User: The target is a BMC domain-containing protein from a Hydrogenedentes bacterium: MSVLGMVEFSAIAVGIRGSDAMVKAAPVELIESRPITPGKYISLVTGDVASVDASVRAGIEAARDAGVVESFVLANLHDLVMPAIRGKTAPTEIHAIGVLETSSAAAIVEAADAACKAAPVALLQLHLANHIGGKGYTTFTGSVADVEASVAAGALVAGARLVERVVIPNPYPELNAYLTRRHSW

The starting design is a 63-residue minibinder: GYYRSRFYYKNPEERRRAFYEQLRLIEANYRRFLRELGPKAAPILEKVYRYAVEKLRREYPDV

A model of the two together, with the target as the first chain:
């Protein structure tokens, strides 16, 4: 399992300043740092847990006041999540489908991690913010029971940030191709 | 409702209120999912509940 730190900034200029502070504060790898809709900014870092923690704290401090929407450090990120963040999920047979949708990009990463840890499911999609109004969503597959447990776990972690949760026990086969399709956005 | 992070609330009383509102939601959802999924899901749901509460406490260290 890897370590992931994330800060979701409320403004692009604040996010650029915060991201600079994050990479300067400790030896971390910058996985992603970009604007997102609607005018927010995200930065994701990996490294050892102490470095990621120091990096995230530095980003928050540099953002000042209300410049941070959300942040987290996940010390034991599930192995399926990092490839999904990078847009690299493995092809898999589709059984029941779980969907989680959250009000922020940070929330969906945490929810996906919890979902994968709760039961043996495979991540199909993990989308952070762009073209979806600054929200996040994830889709995953497994047995009906596993998907139900994973959806519940992700929803619990999302809490007030949960927009919607869905379980499709027996999805229509032609839908499967669209649920596994990688989006360029 | 509408979610706002701890960084939105500058007033200590508002942060305390936000913490307890979110905690109540976590507890309510835990009880609901436990009823819906039954006792076999209890070990997993308890782990996730504990994590969610711990995360909330880290986000509101002054509460």
């Amino acid at each position: 399992m890897s370590v992931l730190g994330m800060v979701e900034f409320s403004a692009i200029a604040v996010g650029i300043r915060g991201s600079d502070a994050m990479v300067k504060a400790a030896p971390v790898e910058l996985i992603e740092s970009r604007p997102i809709t609607p005018g927010k900014y995200i930065s994701l870092v990996t490294g050892d847990v102490a470095s990621v923690d120091a990096s995230v704290r530095a980003g928050i401090e540099a953002a000042r006041d209300a410049g941070v929407v959300e942040s987290f450090v996940l010390a034991n990120l599930h192995d399926l999540v990092m490839p999904a963040i990078r847009g690299k999920t493995a092809p898999t047979e589709i059984h029941a489908i779980g969907v989680l949708e959250t009000s922020s990009a940070a929330a969906i990463v945490e929810a996906a991690d919890a979902a994968c840890k709760a039961a043996p499911v495979a991540l199909l999609q993990l989308h952070l913010a762009n073209h979806i109004g600054g929200k996040g969503y994830t889709t995953f597959t497994g047995s009906v029971a596993d998907v139900e447990a994973s959806v519940a776990a992700g929803a619990l972690v999302a809490g007030a940030r949960l927009v919607e949760r869905v379980v499709i026990p027996n999805p229509y086969p032609e839908l499967n191709a669209y649920l596994t399709r990688r989006h360029s956005w | 409702g509408y979610y706002r992070s701890r960084f939105y609330y500058k007033n200590p009383e508002e942060r305390r209120r936000a913490f307890y509102e979110q905690l109540r939601l976590i507890e309510a959802n835990y009880r609901r999912f436990l009823r819906e999924l039954g006792p076999k899901a209890a070990p997993i749901l308890e782990k996730v509940y504990r994590y969610a509460v711990e995360k909330l406490r880290r986000e509101y260290p002054d509460v």

Where does it sit?

Expert: Its two helices lie against a largely nonpolar target surface around A152, A153, L156 and V157, while its N-terminal loop runs beside target V68 to E70. All structures and outcomes here are computed predictions, so real binding may differ.

User: With the start as the baseline, is Y30W/E59R favourable for binding?

Expert: Binder Y30, in helix 1, grazes target L156, and E59, in helix 2, has no steady partner. The pair is predicted to be strongly unfavourable. The mutant cannot be placed reliably, which those sparse contacts don't explain.

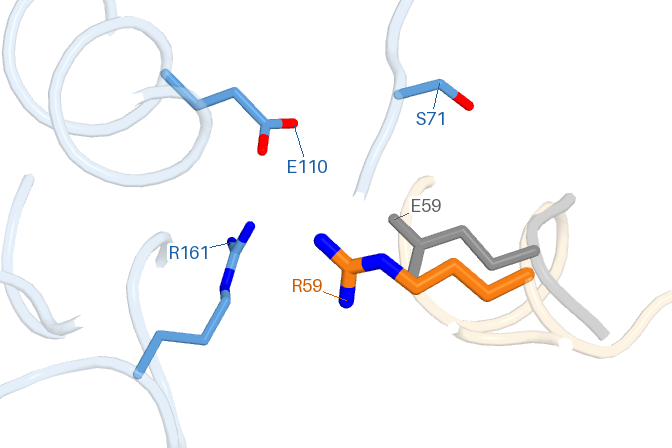
E59R near target S71, E110 and R161, with the old side chain gray, the new one orange and target residues blue. Dashes in these pictures mark polar contacts in a single prediction; the text goes by what most predictions agree on, which may be fewer bonds.

User: Does L25V hurt binding?

Expert: L25, in helix 1, rests on target G159 and A160. The mutation is predicted to help, and it joins the baseline. Valine keeps both contacts, so a shorter side chain may fit more comfortably against this target loop.

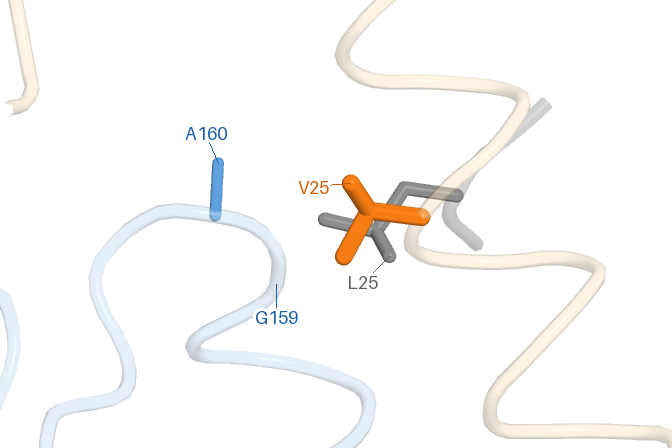
L25V beside target G159 and A160.

User: Does Y3N/V25L/I44M/K55D hold the target more firmly than the baseline does?

Expert: Binder Y3 lies against target E70, A160 and R161, and V25 against target G159 and A160. In helix 2, I44 meets target A118 and K55 forms a salt bridge with target E110. The predicted hold is far less firm, with no dependable pose. Losing the ring or putting aspartate near a glutamate could be responsible, but neither is isolated.

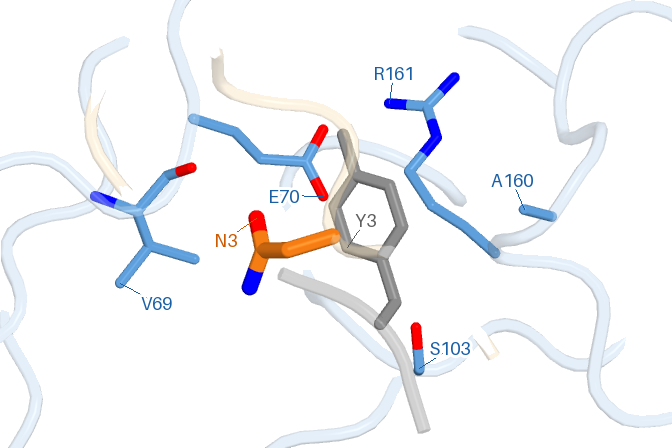
Y3N laid onto the earlier design's pose, near target E70, A160 and R161.

User: Does V25F/R32K/F33I/A52S reduce the hold?

Expert: Binder V25 touches target G159 and A160, R32 is near target R165, F33 covers target A152, A155, L156 and R165, and A52 brushes target L156 and V157. Yes, the modelled hold is greatly reduced. No clear arrangement emerges, perhaps because F33's broad contact is disturbed, though four mutations share suspicion.

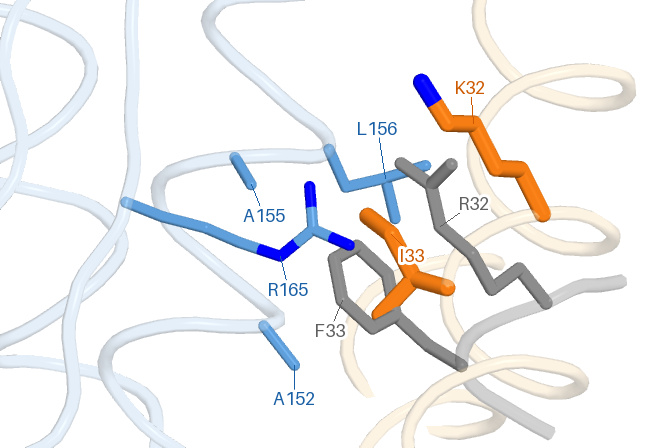
F33I and R32K beside target A152, A155, L156 and R165.

User: Is F7S a favourable change?

Expert: F7, in the binder's loop, nestles against target I60 and V68. No, the prediction is strongly unfavourable. Serine only skims target D65 and A66, while binder Y3 loses target A160 and binder S5 loses its hydrogen bond to the target's V69 backbone. In this baseline, the ring seems to steady the loop.

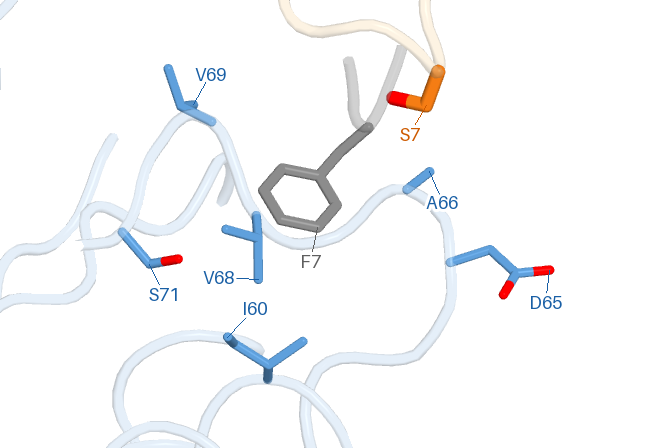
F7S among target I60, D65, A66 and V68.

User: Before I order E36A, does it hurt binding?

Expert: E36, in helix 1, forms a salt bridge with target R165. Yes, predicted binding suffers badly. Alanine makes no lasting contact, suggesting that the charge pair matters, possibly also by offsetting the binder's nearby positive R32.

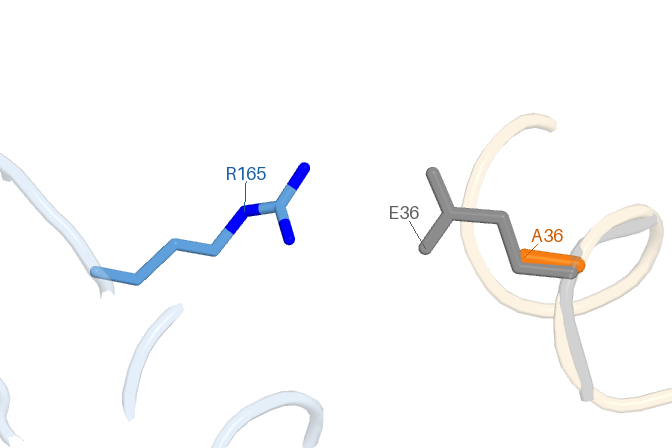
E36A beside target R165.

User: Does F7W leave the target bound more firmly?

Expert: This again replaces the ring against target I60 and V68. The expected hold is about as firm, so F7 stays. Tryptophan keeps both contacts and adds target D65, but the extra surface apparently offers little.

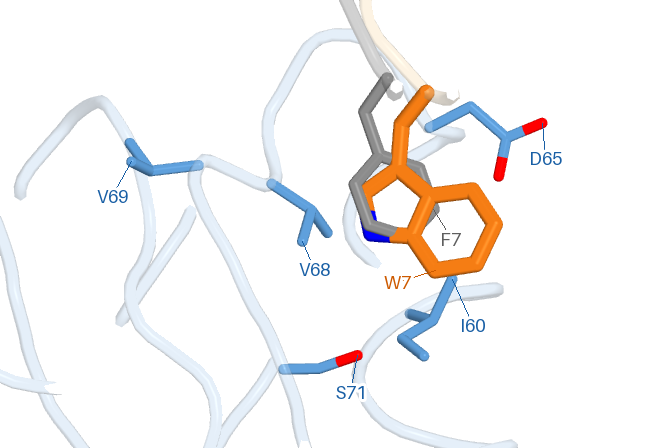
F7W against target I60, D65 and V68.

User: Does F7Y/V25R/I26R/L45I weaken the hold?

Expert: Binder F7 and V25 have the contacts already described, I26 grazes target L156 and G159, and L45, in helix 2, grazes target A152 and L156. Yes, the computed hold is far weaker, and the placement is uncertain. Two arginines may be poorly suited to this uncharged patch, although no single mutation can be blamed.

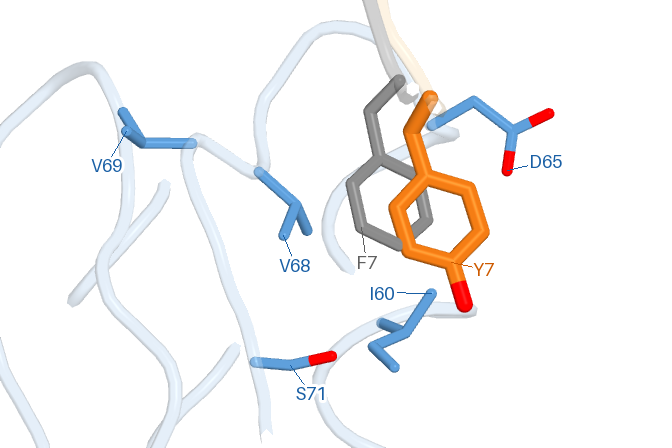
F7Y laid onto the earlier design's pose, near target I60, D65 and V68.

User: Would L37H be favourable?

Expert: L37, in helix 1, leans on target E148. No, it is predicted to be very unfavourable. Histidine keeps that contact and adds target A152, so contacts alone don't explain the drop. Partly burying a polar ring may be costly.

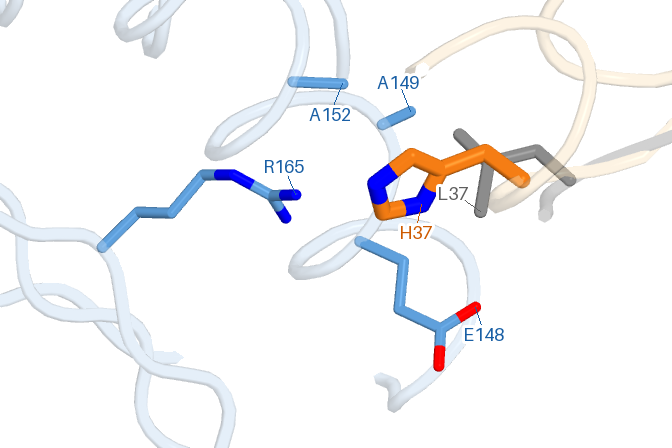
L37H beside target E148 and A152.

User: Does F33I alone hurt binding?

Expert: F33 spans target A152, A155, L156 and R165 from helix 1. Yes, predicted binding suffers severely, and the mutant finds no reliable pose. Branched isoleucine probably cannot cover the shallow surface as a flat ring does. This mutation could suffice to explain the earlier loss involving it.

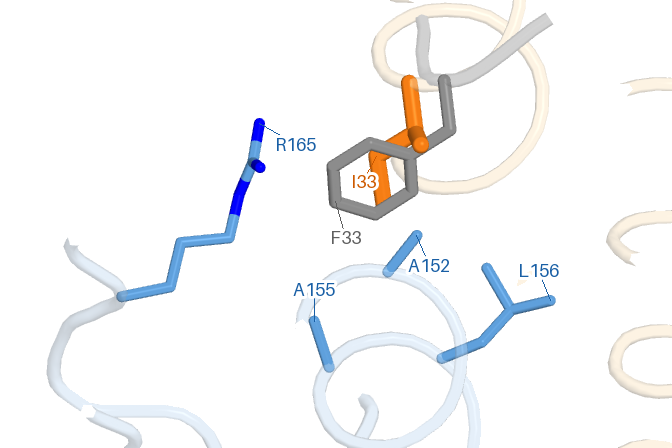
F33I facing target A152, A155, L156 and R165.

User: Is the target held more firmly with Y3E/E36V?

Expert: Binder Y3 contacts target E70, A160 and R161, and E36 pairs with target R165. No, far less firmly in the prediction, with no trustworthy placement. As with E36A, removing the salt bridge is a likely cause; the share of Y3E is unknown.

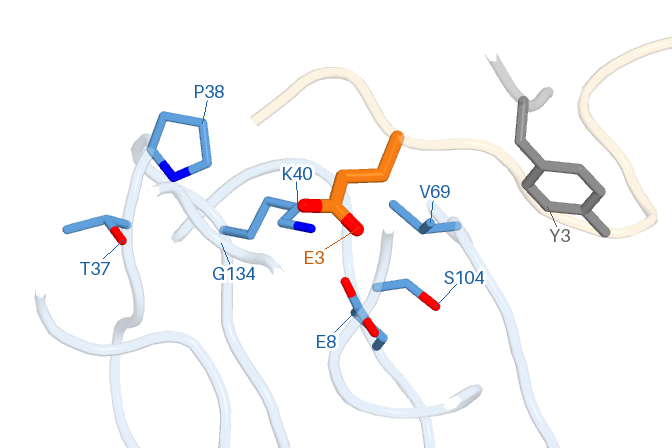
Y3E laid onto the earlier design's pose, with target residues including E8, K40 and V69.

User: Does S5T/L45I reduce the hold?

Expert: Binder S5 hydrogen-bonds to the target's V69 backbone, and L45 lightly touches target A152 and L156. Yes, the modelled hold is reduced. Threonine bonds to the target's V68 backbone instead and meets target E70, isoleucine stays in light contact, and binder Y3 loses target A160. A shifted loop may be the cause, though the mutations aren't separated.

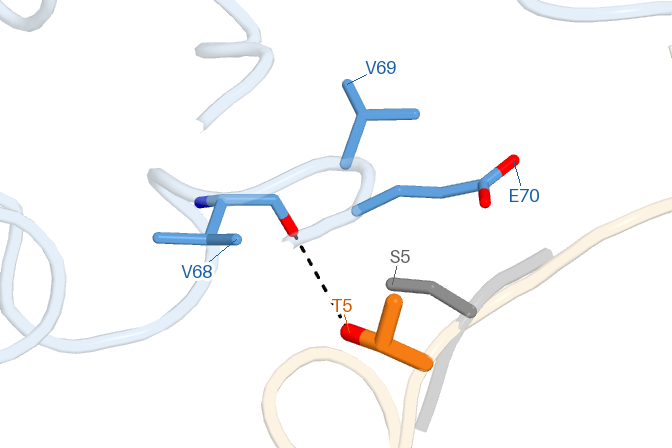
S5T alongside target V68, V69 and E70.

User: Is I26F favourable for binding?

Expert: I26, in helix 1, just reaches target L156 and G159. No, the computed effect is strongly unfavourable. There is no convincing pose to inspect, but a rigid ring may need more room than this position offers.

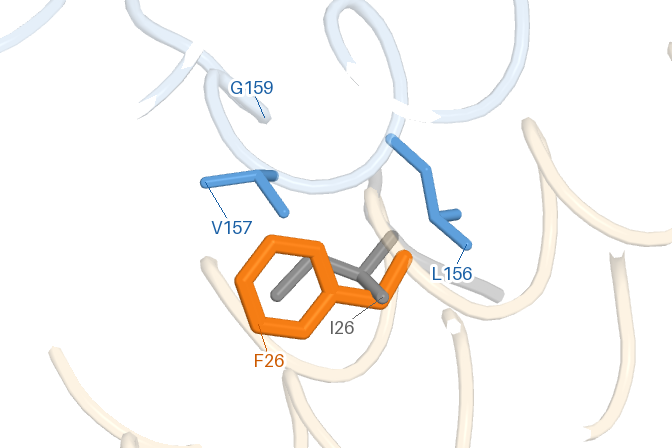
I26F near target L156, V157 and G159.

User: Would V48A/K55R hurt binding?

Expert: In helix 2, V48 sits on target A153 and L156, while K55 pairs with target E110 close to target R161. No, it is predicted to help, and both mutations enter the baseline. Alanine keeps valine's contacts, and arginine bridges target E70 and E110 while lying against R161 despite their like charges. Binder Y30, L45 and Y51 gain packing against target L156, A152 and L74, respectively. A closer-seated helix, arginine's reach, or both could explain the gain.

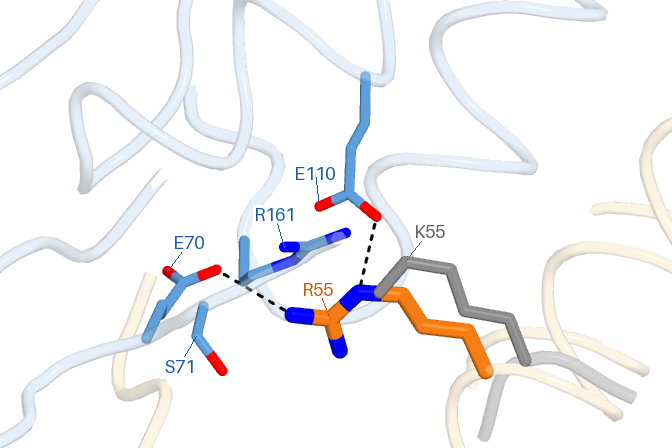
K55R among target E70, E110 and R161.

User: Does Y49F give a firmer hold than this baseline?

Expert: Y49, in helix 2, only brushes target L156. The predicted hold is about the same, so the baseline stands. Phenylalanine makes the same slight contact, suggesting that the hydroxyl contributes little.

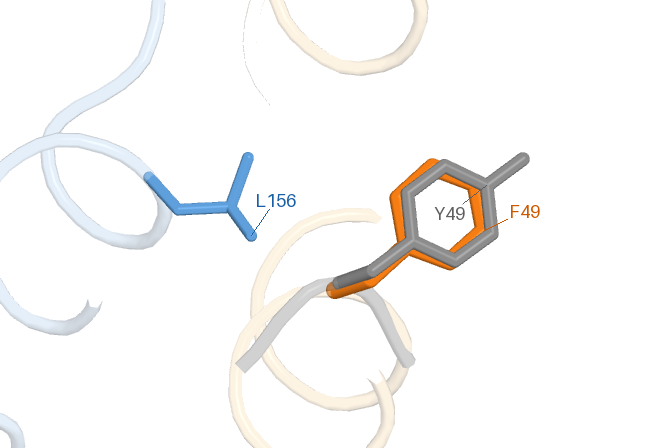
Y49F near target L156.

User: Does L45F loosen the hold?

Expert: Binder L45 now rests against target A152 and L156. Yes, the expected hold is weaker. Phenylalanine contacts target A149, A152 and A153, but neither it nor binder A48 packs against target L156. The larger ring may prop the helix away from that leucine.

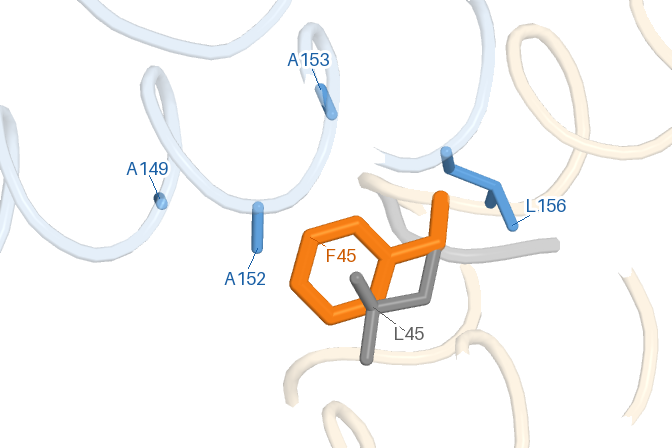
L45F among target A149, A152, A153 and L156.

User: Is F7S/Y49F/Y51R/A52G favourable?

Expert: Binder F7 now contacts target I60, D65 and V68. In helix 2, Y51 lies on target L74 and V157 and hydrogen-bonds to target E110, Y49 grazes target L156, and A52 grazes target L156 and V157. Yes, the set is predicted to be favourable and becomes the baseline.

Binder R51 forms a salt bridge with target D113 and contacts target A114 and V157, though near the target's positive K117. Binder S7, F49 and G52 touch only lightly. Binder I26 gains packing against target G159, and I44 against target A149. Meanwhile, L45 loses target A152, and R55 loses its bridge to target E70 and its packing against E110. The new charge pair may compensate, but no mutation earns the credit alone. F7S, so damaging in the earlier prediction, is at least accommodated here.

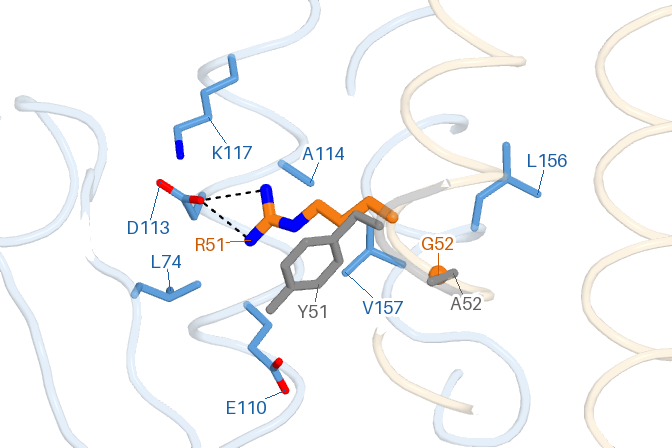
Y51R and A52G near target D113, A114, K117 and V157.

User: Which design is best overall, and what does this target want?

Expert: The best carries F7S/L25V/V48A/Y49F/Y51R/A52G/K55R and is predicted to bind far better than the start: GYYRSRSYYKNPEERRRAFYEQLRVIEANYRRFLRELGPKAAPILEKAFRRGVERLRREYPDV

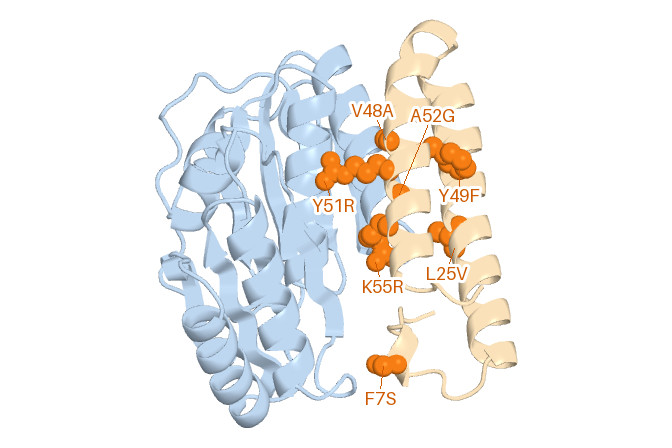
The whole final complex, with the target pale blue, the binder pale orange and side chains that differ from the start as orange spheres.

The predictions favour closely fitted nonpolar side chains over the target's A152 to A160 stretch. On the binder, that means phenylalanine at 33, isoleucine at 26, leucine at 45 and valine rather than leucine at 25. Binder Y3, L37 and I44 supply packing around that patch.

At its edges, they favour complementary charges: binder E36 opposite target R165, and binder R51 opposite target D113. The support for binder R51, like that for the small A48 and the long R55, comes only from combined mutations.

They disfavour phenylalanine at binder positions 26 and 45, histidine at 37, and losing the ring at 33 or the acid at 36. Position 7 depends on context: either phenylalanine or tryptophan serves in the earlier baseline, while serine appears in a predicted improvement only alongside changes to helix 2.